Nanobody design against phosphoribosylglycinamide formyltransferase

Target sequence: MPHPIMFSDDDPLLAKVRKVALGFPEAFEKVSHGRPAFFVSKMFVMYGGSVRPQTKGADYVQYPRSIMVKVDESDRRALEQDRRFFYPAYLGPSGWLGLDLAATKKVDWNEVTELIDASYRLVAPRKLLLRLDEA

Starting nanobody, numbered sequentially along the chain: QVQLVESGGGLVQAGGSLRLSCAASRSTSSFFTVGWYRQAPGKQRELVADIYSAGSTFYADSVKGRFTIARDNAKNTAYLQMNSLKPEDTAVYYCNALIFSGGFKNLWGQGTQVTVSS

A model of the two together, with the target as the first chain:
Amino acid sequence: MPHPIMFSDDDPLLAKVRKVALGFPEAFEKVSHGRPAFFVSKMFVMYGGSVRPQTKGADYVQYPRSIMVKVDESDRRALEQDRRFFYPAYLGPSGWLGLDLAATKKVDWNEVTELIDASYRLVAPRKLLLRLDEA
Amino acid sequence: QVQLVESGGGLVQAGGSLRLSCAASRSTSSFFTVGWYRQAPGKQRELVADIYSAGSTFYADSVKGRFTIARDNAKNTAYLQMNSLKPEDTAVYYCNALIFSGGFKNLWGQGTQVTVSS
């Protein structure tokens, strides 16, 4: 079943996420499950996510202005203790975390860039990683 | 240190054209995403256009159809062709680039003035 569109192209946070994610070698965007998703062959960022409710029958908690990234196991424990991060439905078991970009008044775009880089490095072909490391 | 050097600004009559250039100071630096922001007096800096690694682009609604962004990766240079200029386009234009040079760096140029007279 197609998902409804869950984002606006007018979203200024999405514009900045695109700026970072689409800068990576061979990165491209497509809509996946109604959300902007960024791929290099496999997905490495999705804009927007949700959390499974604690109470059966309750609605999923939505984070429409967030990024979901795959995180290395060594970083995951520290990130899970940060209030801005959430354990996303569906992707959480696969090693993904969400960062709520609306949790603070000012987004740390250096931090966001490093998170996206780390996720890209977990999924991208070795050939492209060698290009990044040669810089 | 890598620096961004902008050129091509100036004074032009409404309806005219200008071409902005943005070059990295070192030939070995590669742009990830590069583009332009602009800031008019008393206003916040706004995104005008970006060009991404694979060549896709973004344009602000206010400039769509009039401005074209392009990049020459061999020269580490980006260009903004500005046609059908309006007085509302008057601003300082800033090049902005994400690069990887011993780590990620988000670089800004010093800005170039574009003034469009009525």
């Amino acid at each position: 079943m197609p998902h409804p569109i869950m984002f606006s192209d007018d979203d200024p946070l999405l514009a900045k996420v695109r700026k970072v994610a689409l800068g990576f070698p061979e990165a491209f965007e497509k809509v996946s499950h109604g959300r902007p998703a960024f791929f290099v062959s496999k997905m490495f960022v999705m804009y927007g996510g949700s959390v499974r409710p604690q109470t059966k029958g309750a609605d999923y908690v939505q984070y429409p202005r967030s990024i979901m990234v795959k995180v290395d196991e060594s970083d995951r424990r520290a990130l899970e203790q940060d209030r801005r991060f959430f354990y996303p439905a569906y992707l959480g078991p696969s090693g993904w975390l969400g960062l709520d970009l609306a949790a603070t008044k000012k987004v740390d775009w250096n931090e966001v860039t490093e998170l996206i880089d780390a996720s890209y490095r977990l999924v991208a072909p070795r050939k492209l990683l060698l290009r990044l490391d040669e810089a | 240190q890598v620096q961004l050097v902008e050129s091509g600004g100036g004074l032009v009559q409404a309806g005219g054209s200008l071409r902005l250039s943005c070059a990295a100071s070192r030939s070995t630096s590669s742009f990830f995403t590069v583009g332009w922001y602009r800031q008019a007096p008393g206003k916040q800096r706004e995104l005008v256009a970006d060009i991404y690694s694979a060549g896709s682009t973004f344009y602000a609604d206010s400039v769509k159809g009039r401005f074209t962004i392009a990049r020459d990766n061999a020269k580490n240079t980006a260009y903004l062709q500005m046609n059908s200029l309006k007085p509302e386009d008057t601003a300082v234009y800033y090049c902005n680039a994400l690069i990887f040079s011993g780590g990620f760096k988000n670089l800004w140029g010093q800005g170039t003035q574009v003034t469009v007279s009525s």

All structures and binding changes here were predicted by a computational model, not measured.

The first candidate combined Phe32Pro in CDR1 with Phe100Trp in CDR3, and the bottom line was far poorer predicted binding. Phe32 had rested against the target's Gly23, Phe24 and Leu132, and Phe100 against its Ala135. The variant could not be placed reliably, and neither mutation could be blamed alone. The starting design remained the parent.

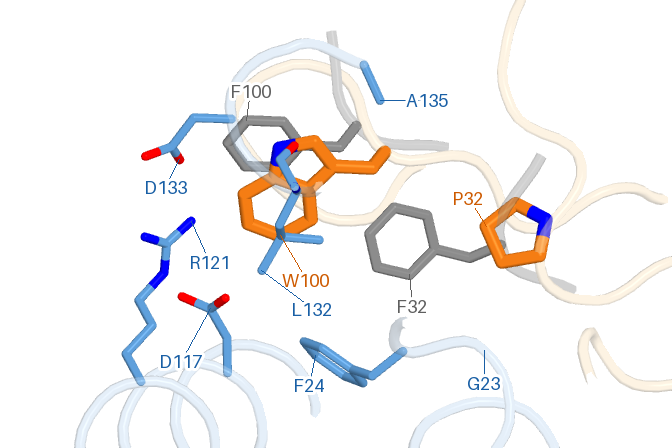
Phe32Pro and Phe100Trp near target Gly23, Phe24, Leu132 and Ala135, with old side chains gray, new ones orange and target residues blue. Only one of the repeated predictions is pictured each time, with dashes for its possible hydrogen bonds; some don't hold up in repeat predictions, and the text doesn't count them.

The binder with Asp50Gly, in CDR2, was predicted to underperform the parent badly. Asp50 had formed a salt bridge with the target's Lys19. Glycine has no charge to offer, which probably explained why no convincing complex emerged.

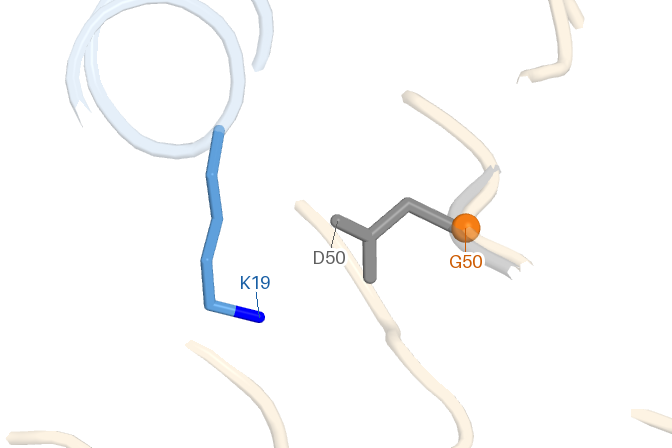
Asp50Gly beside target Lys19, with the variant laid onto the parent's pose.

Leu98Ile, in CDR3, came out better than the parent in predicted binding. Leucine had touched the target's Val20, whereas isoleucine met both Val20 and Lys19, its earlier branch perhaps fitting this helix better. The pose shifted: Asp50 gained packing against target Lys19, Tyr52 reached target Arg18, and Ser53 added a hydrogen bond to the target's Leu22 backbone, while Asn96 lost its bond to Lys19. This candidate became the parent.

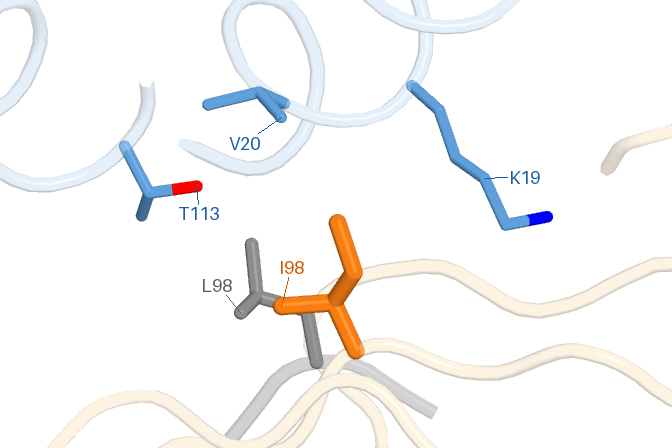
Leu98Ile with target Lys19, Val20 and Thr113.

In the Ser53Val variant, the binder's modelled hold on the target was much weaker. This CDR2 serine had lain against target Gly23 and hydrogen-bonded to the backbone of Leu22 and Gly23. Valine adds bulk and lacks a hydroxyl, probably a poor match for exposed backbone, and its binding position was uncertain.

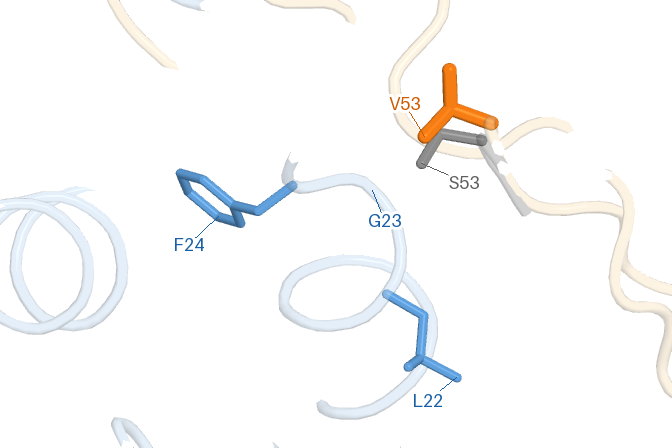
Ser53Val by target Leu22, Gly23 and Phe24, with the variant laid onto the parent's pose.

For Ser29Tyr, in CDR1, the verdict was far poorer predicted binding. Serine had only grazed the target's Ala135, and the tyrosine variant gave no dependable pose. So faint an original contact did not explain the loss.

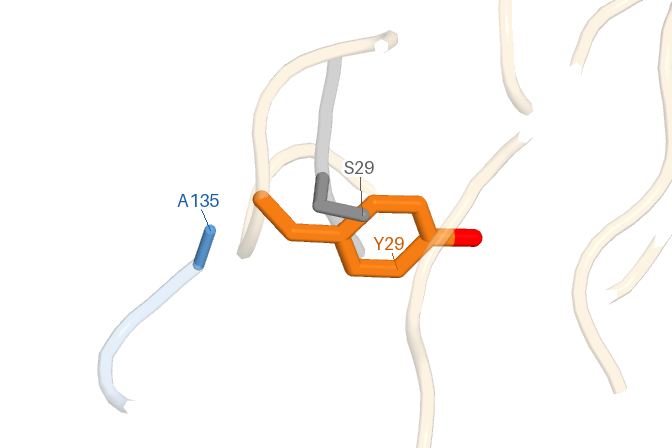
Ser29Tyr near target Ala135.

The binder with Ser53Thr was expected to fall far short of the parent. Threonine kept the packing and hydrogen bond at target Gly23 but lost both bonds to Leu22, and the binder's Tyr52 left target Arg18. Together with the valine result, this suggested that a branched side chain did not fit here, even with a hydroxyl.

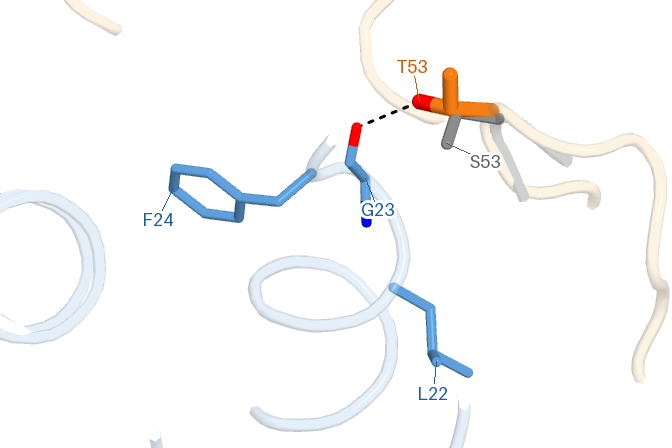
Ser53Thr with target Leu22, Gly23 and Phe24.

Val34Ala in CDR1, paired with Asn106Leu in CDR3, was computed to be much worse than the parent. Position 34 brushed target Lys19 before and after, while leucine added only a glancing contact with target Asn110 to the existing one with Trp109. Asp50 lost its packing against Lys19. These small changes did not readily account for the drop.

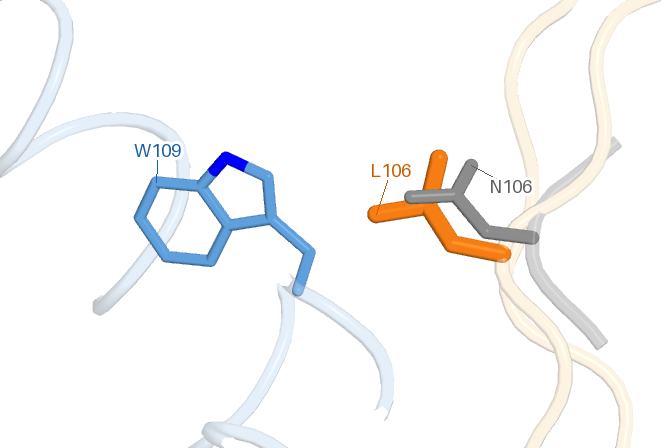
Asn106Leu near target Trp109.

With Thr33Ile, in CDR1, the predicted grip on the target was far weaker. Threonine had both leaned on the target's Lys19 and hydrogen-bonded to its backbone. Isoleucine is larger and has no hydroxyl, either of which may explain why the model found no trustworthy arrangement.

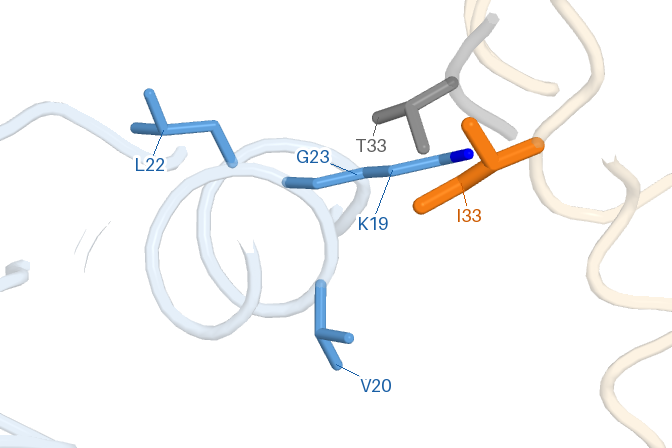
Thr33Ile with target Lys19, Val20, Leu22 and Gly23.

The bottom line on Phe100Thr was improved predicted binding. The CDR3 ring had lain against the target's terminal Ala135, which threonine only skimmed, and the binder's Phe32 lost contact with target Leu132. The contacts did not explain the gain, though a small polar residue may suit this edge better than a large hydrophobic one. The mutation was carried forward.

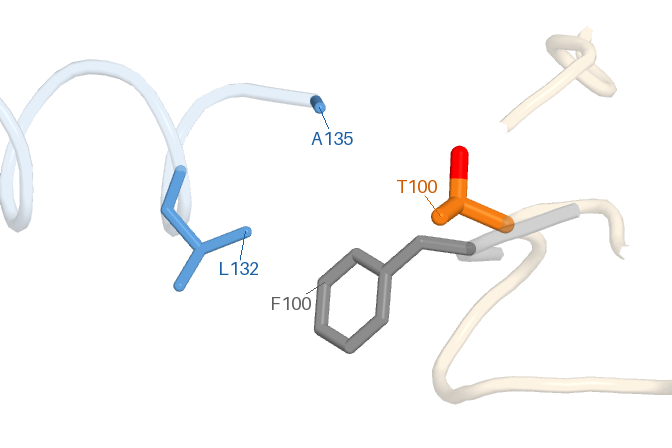
Phe100Thr near target Leu132 and Ala135.

The binder with Tyr52His in CDR2 and Phe104Leu in CDR3 was predicted to do far worse than the parent. Tyr52 had covered the target's Arg18, Lys19 and Leu22, and Phe104 its Phe24, Thr113 and Asp117. Both replacements were smaller and may have left these surfaces poorly covered, but the pose was unreliable and their effects could not be separated.

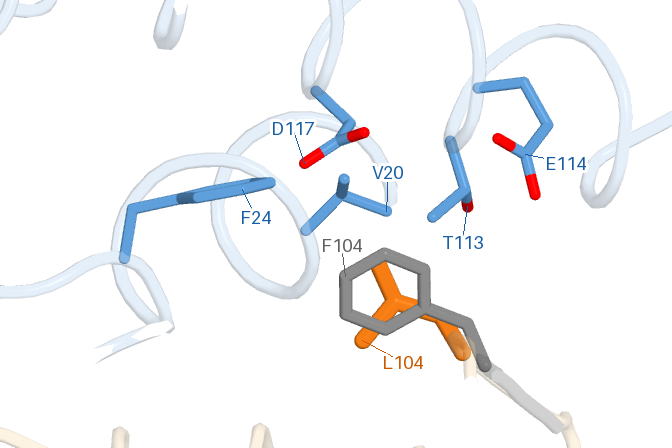
Phe104Leu by target Phe24, Thr113 and Asp117, with the variant laid onto the parent's pose.

Ala97Ser with Ile98Val, both in CDR3, compared very poorly with the parent in modelled binding. Ala97 had scarcely met target Lys19, while Ile98 had pressed against Lys19 and Val20. No credible complex was obtained. Shortening the isoleucine may have loosened the packing, although the serine could also have contributed.

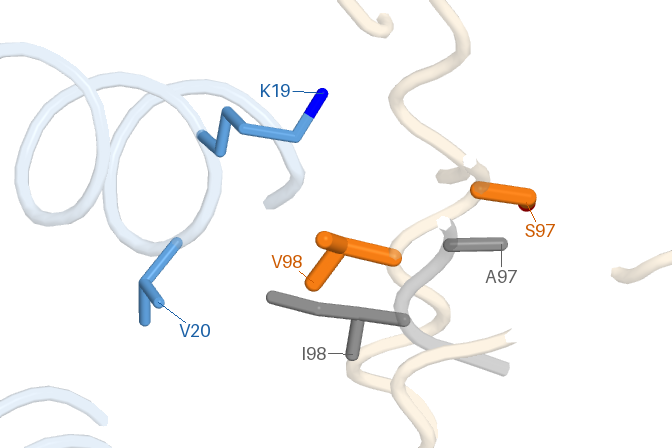
Ala97Ser and Ile98Val with target Lys19 and Val20.

In the variant carrying Phe32Leu and Val34Thr, both in CDR1, the computed hold was much weaker. Phe32 had covered target Gly23 and Phe24, and Val34 had lightly touched Lys19. Losing the flat ring was a plausible cause, but with two mutations and an uncertain pose it remained a guess.

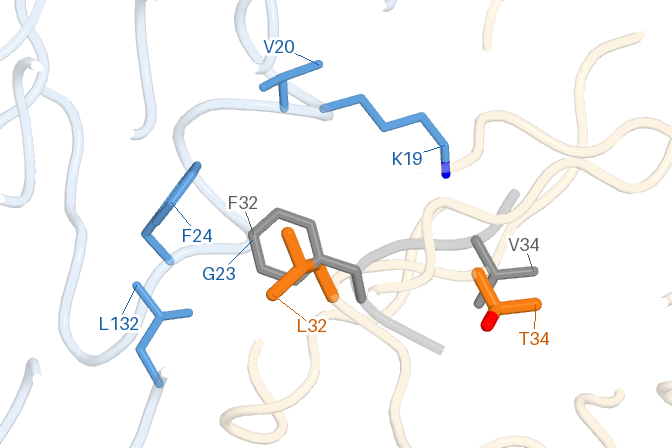
Phe32Leu and Val34Thr near target Lys19, Gly23 and Phe24.

For Phe104Tyr with Asn106Glu, both in CDR3, the result was improved predicted binding. Tyrosine kept the ring's contacts with target Phe24, Thr113 and Asp117 and added a hydrogen bond to Asp117. Glutamate formed a salt bridge with target Lys16, where asparagine had had no stable partner. Ser53 also gained a hydrogen bond to the target's Phe24 backbone. Both new side chains complemented nearby charged residues, but neither was tested alone. Both were kept in the new parent.

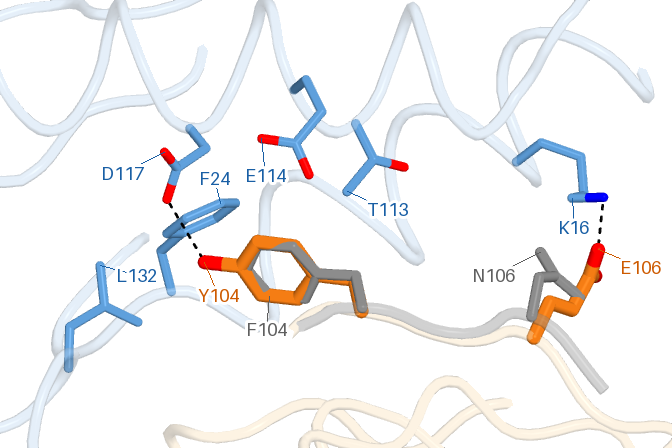
Phe104Tyr and Asn106Glu with target Lys16, Phe24, Thr113 and Asp117.

The binder with Phe32Thr was predicted to underperform the parent by a wide margin. Threonine still touched target Gly23 but no longer Phe24, and the pose moved. Thr33 lost its hydrogen bond to target Lys19, and Ser53 both of its bonds to Leu22. Phe58 met target Ala15 and Asn96 bonded to Lys19, but Asp61 came near the like-charged target Asp10. This single mutation suggested that the ring helped seat its neighbours.

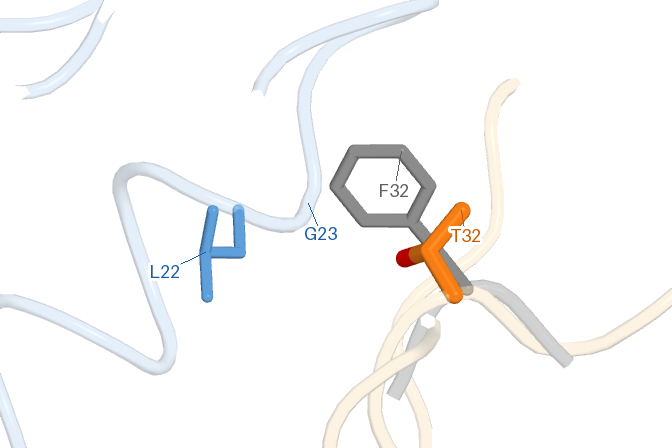
Phe32Thr by target Leu22 and Gly23, with the parent laid onto the new pose.

Phe32Gly with Ile98Val came out far worse than the parent in predicted binding. Glycine lost target Phe24 and hardly reached Gly23, while valine kept target Lys19 but lost Val20. In the shifted pose, Tyr37 contacted and hydrogen-bonded to Lys19 and Thr100 met target Thr113, but Ser53 lost hydrogen bonds to the backbone of Leu22, Gly23 and Phe24. Trimming both hydrophobic side chains probably unseated the binder, though their shares were unknown.

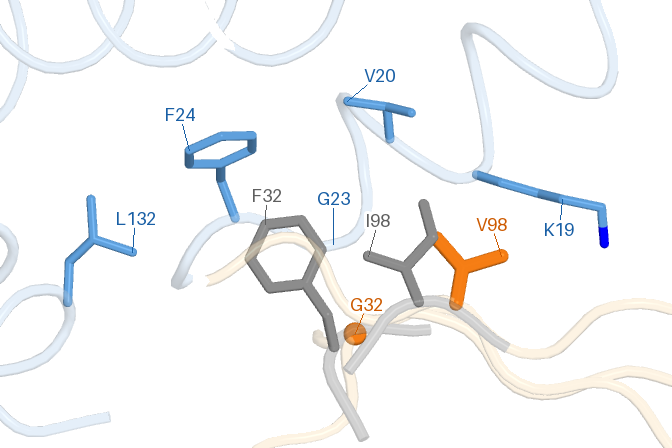
Phe32Gly and Ile98Val with target Lys19, Val20, Gly23 and Phe24.

The best design carried Leu98Ile, Phe100Thr, Phe104Tyr and Asn106Glu. It was predicted to bind far better than the starting nanobody, with a confidently modelled interface.

Final sequence: QVQLVESGGGLVQAGGSLRLSCAASRSTSSFFTVGWYRQAPGKQRELVADIYSAGSTFYADSVKGRFTIARDNAKNTAYLQMNSLKPEDTAVYYCNAIITSGGYKELWGQGTQVTVSS

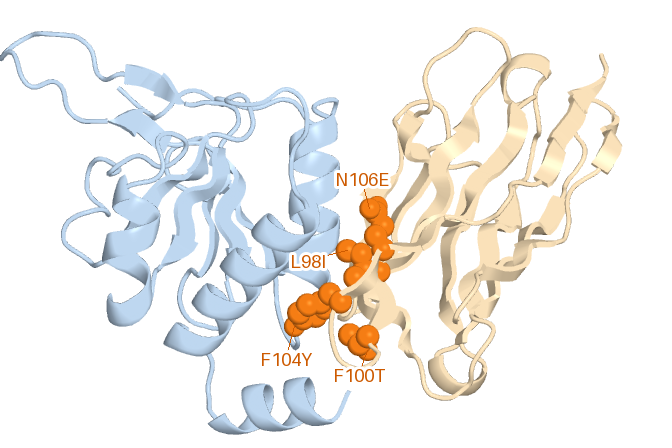
The final complex, with the target pale blue, the binder pale orange and the side chains that differ from the start as orange spheres.

The predictions favored a binder built around the target's Lys19 and the stretch running on to Phe24. Around Lys19, they preferred an acid at binder position 50, a threonine at 33 to bond with the backbone, and isoleucine over leucine at 98 to cover Val20 as well. The backbone of target Leu22 to Phe24 was best served by a small, unbranched serine at 53. Aromatic rings carried much of the remaining packing: Phe32 over target Gly23 and Phe24, Tyr52 along Arg18, Lys19 and Leu22, and Tyr104 against Phe24, Thr113 and Asp117, although the evidence for 52 and 104 came only from paired mutations. Tyrosine at 104 and glutamate at 106 were favored together, engaging target Asp117 and Lys16.

The predictions argued against removing the charge at binder position 50, branching at 53, isoleucine at 33 and smaller residues at 32. Near the target's terminal Ala135, they favored modest polar side chains, with serine over tyrosine at 29 and threonine over phenylalanine at 100.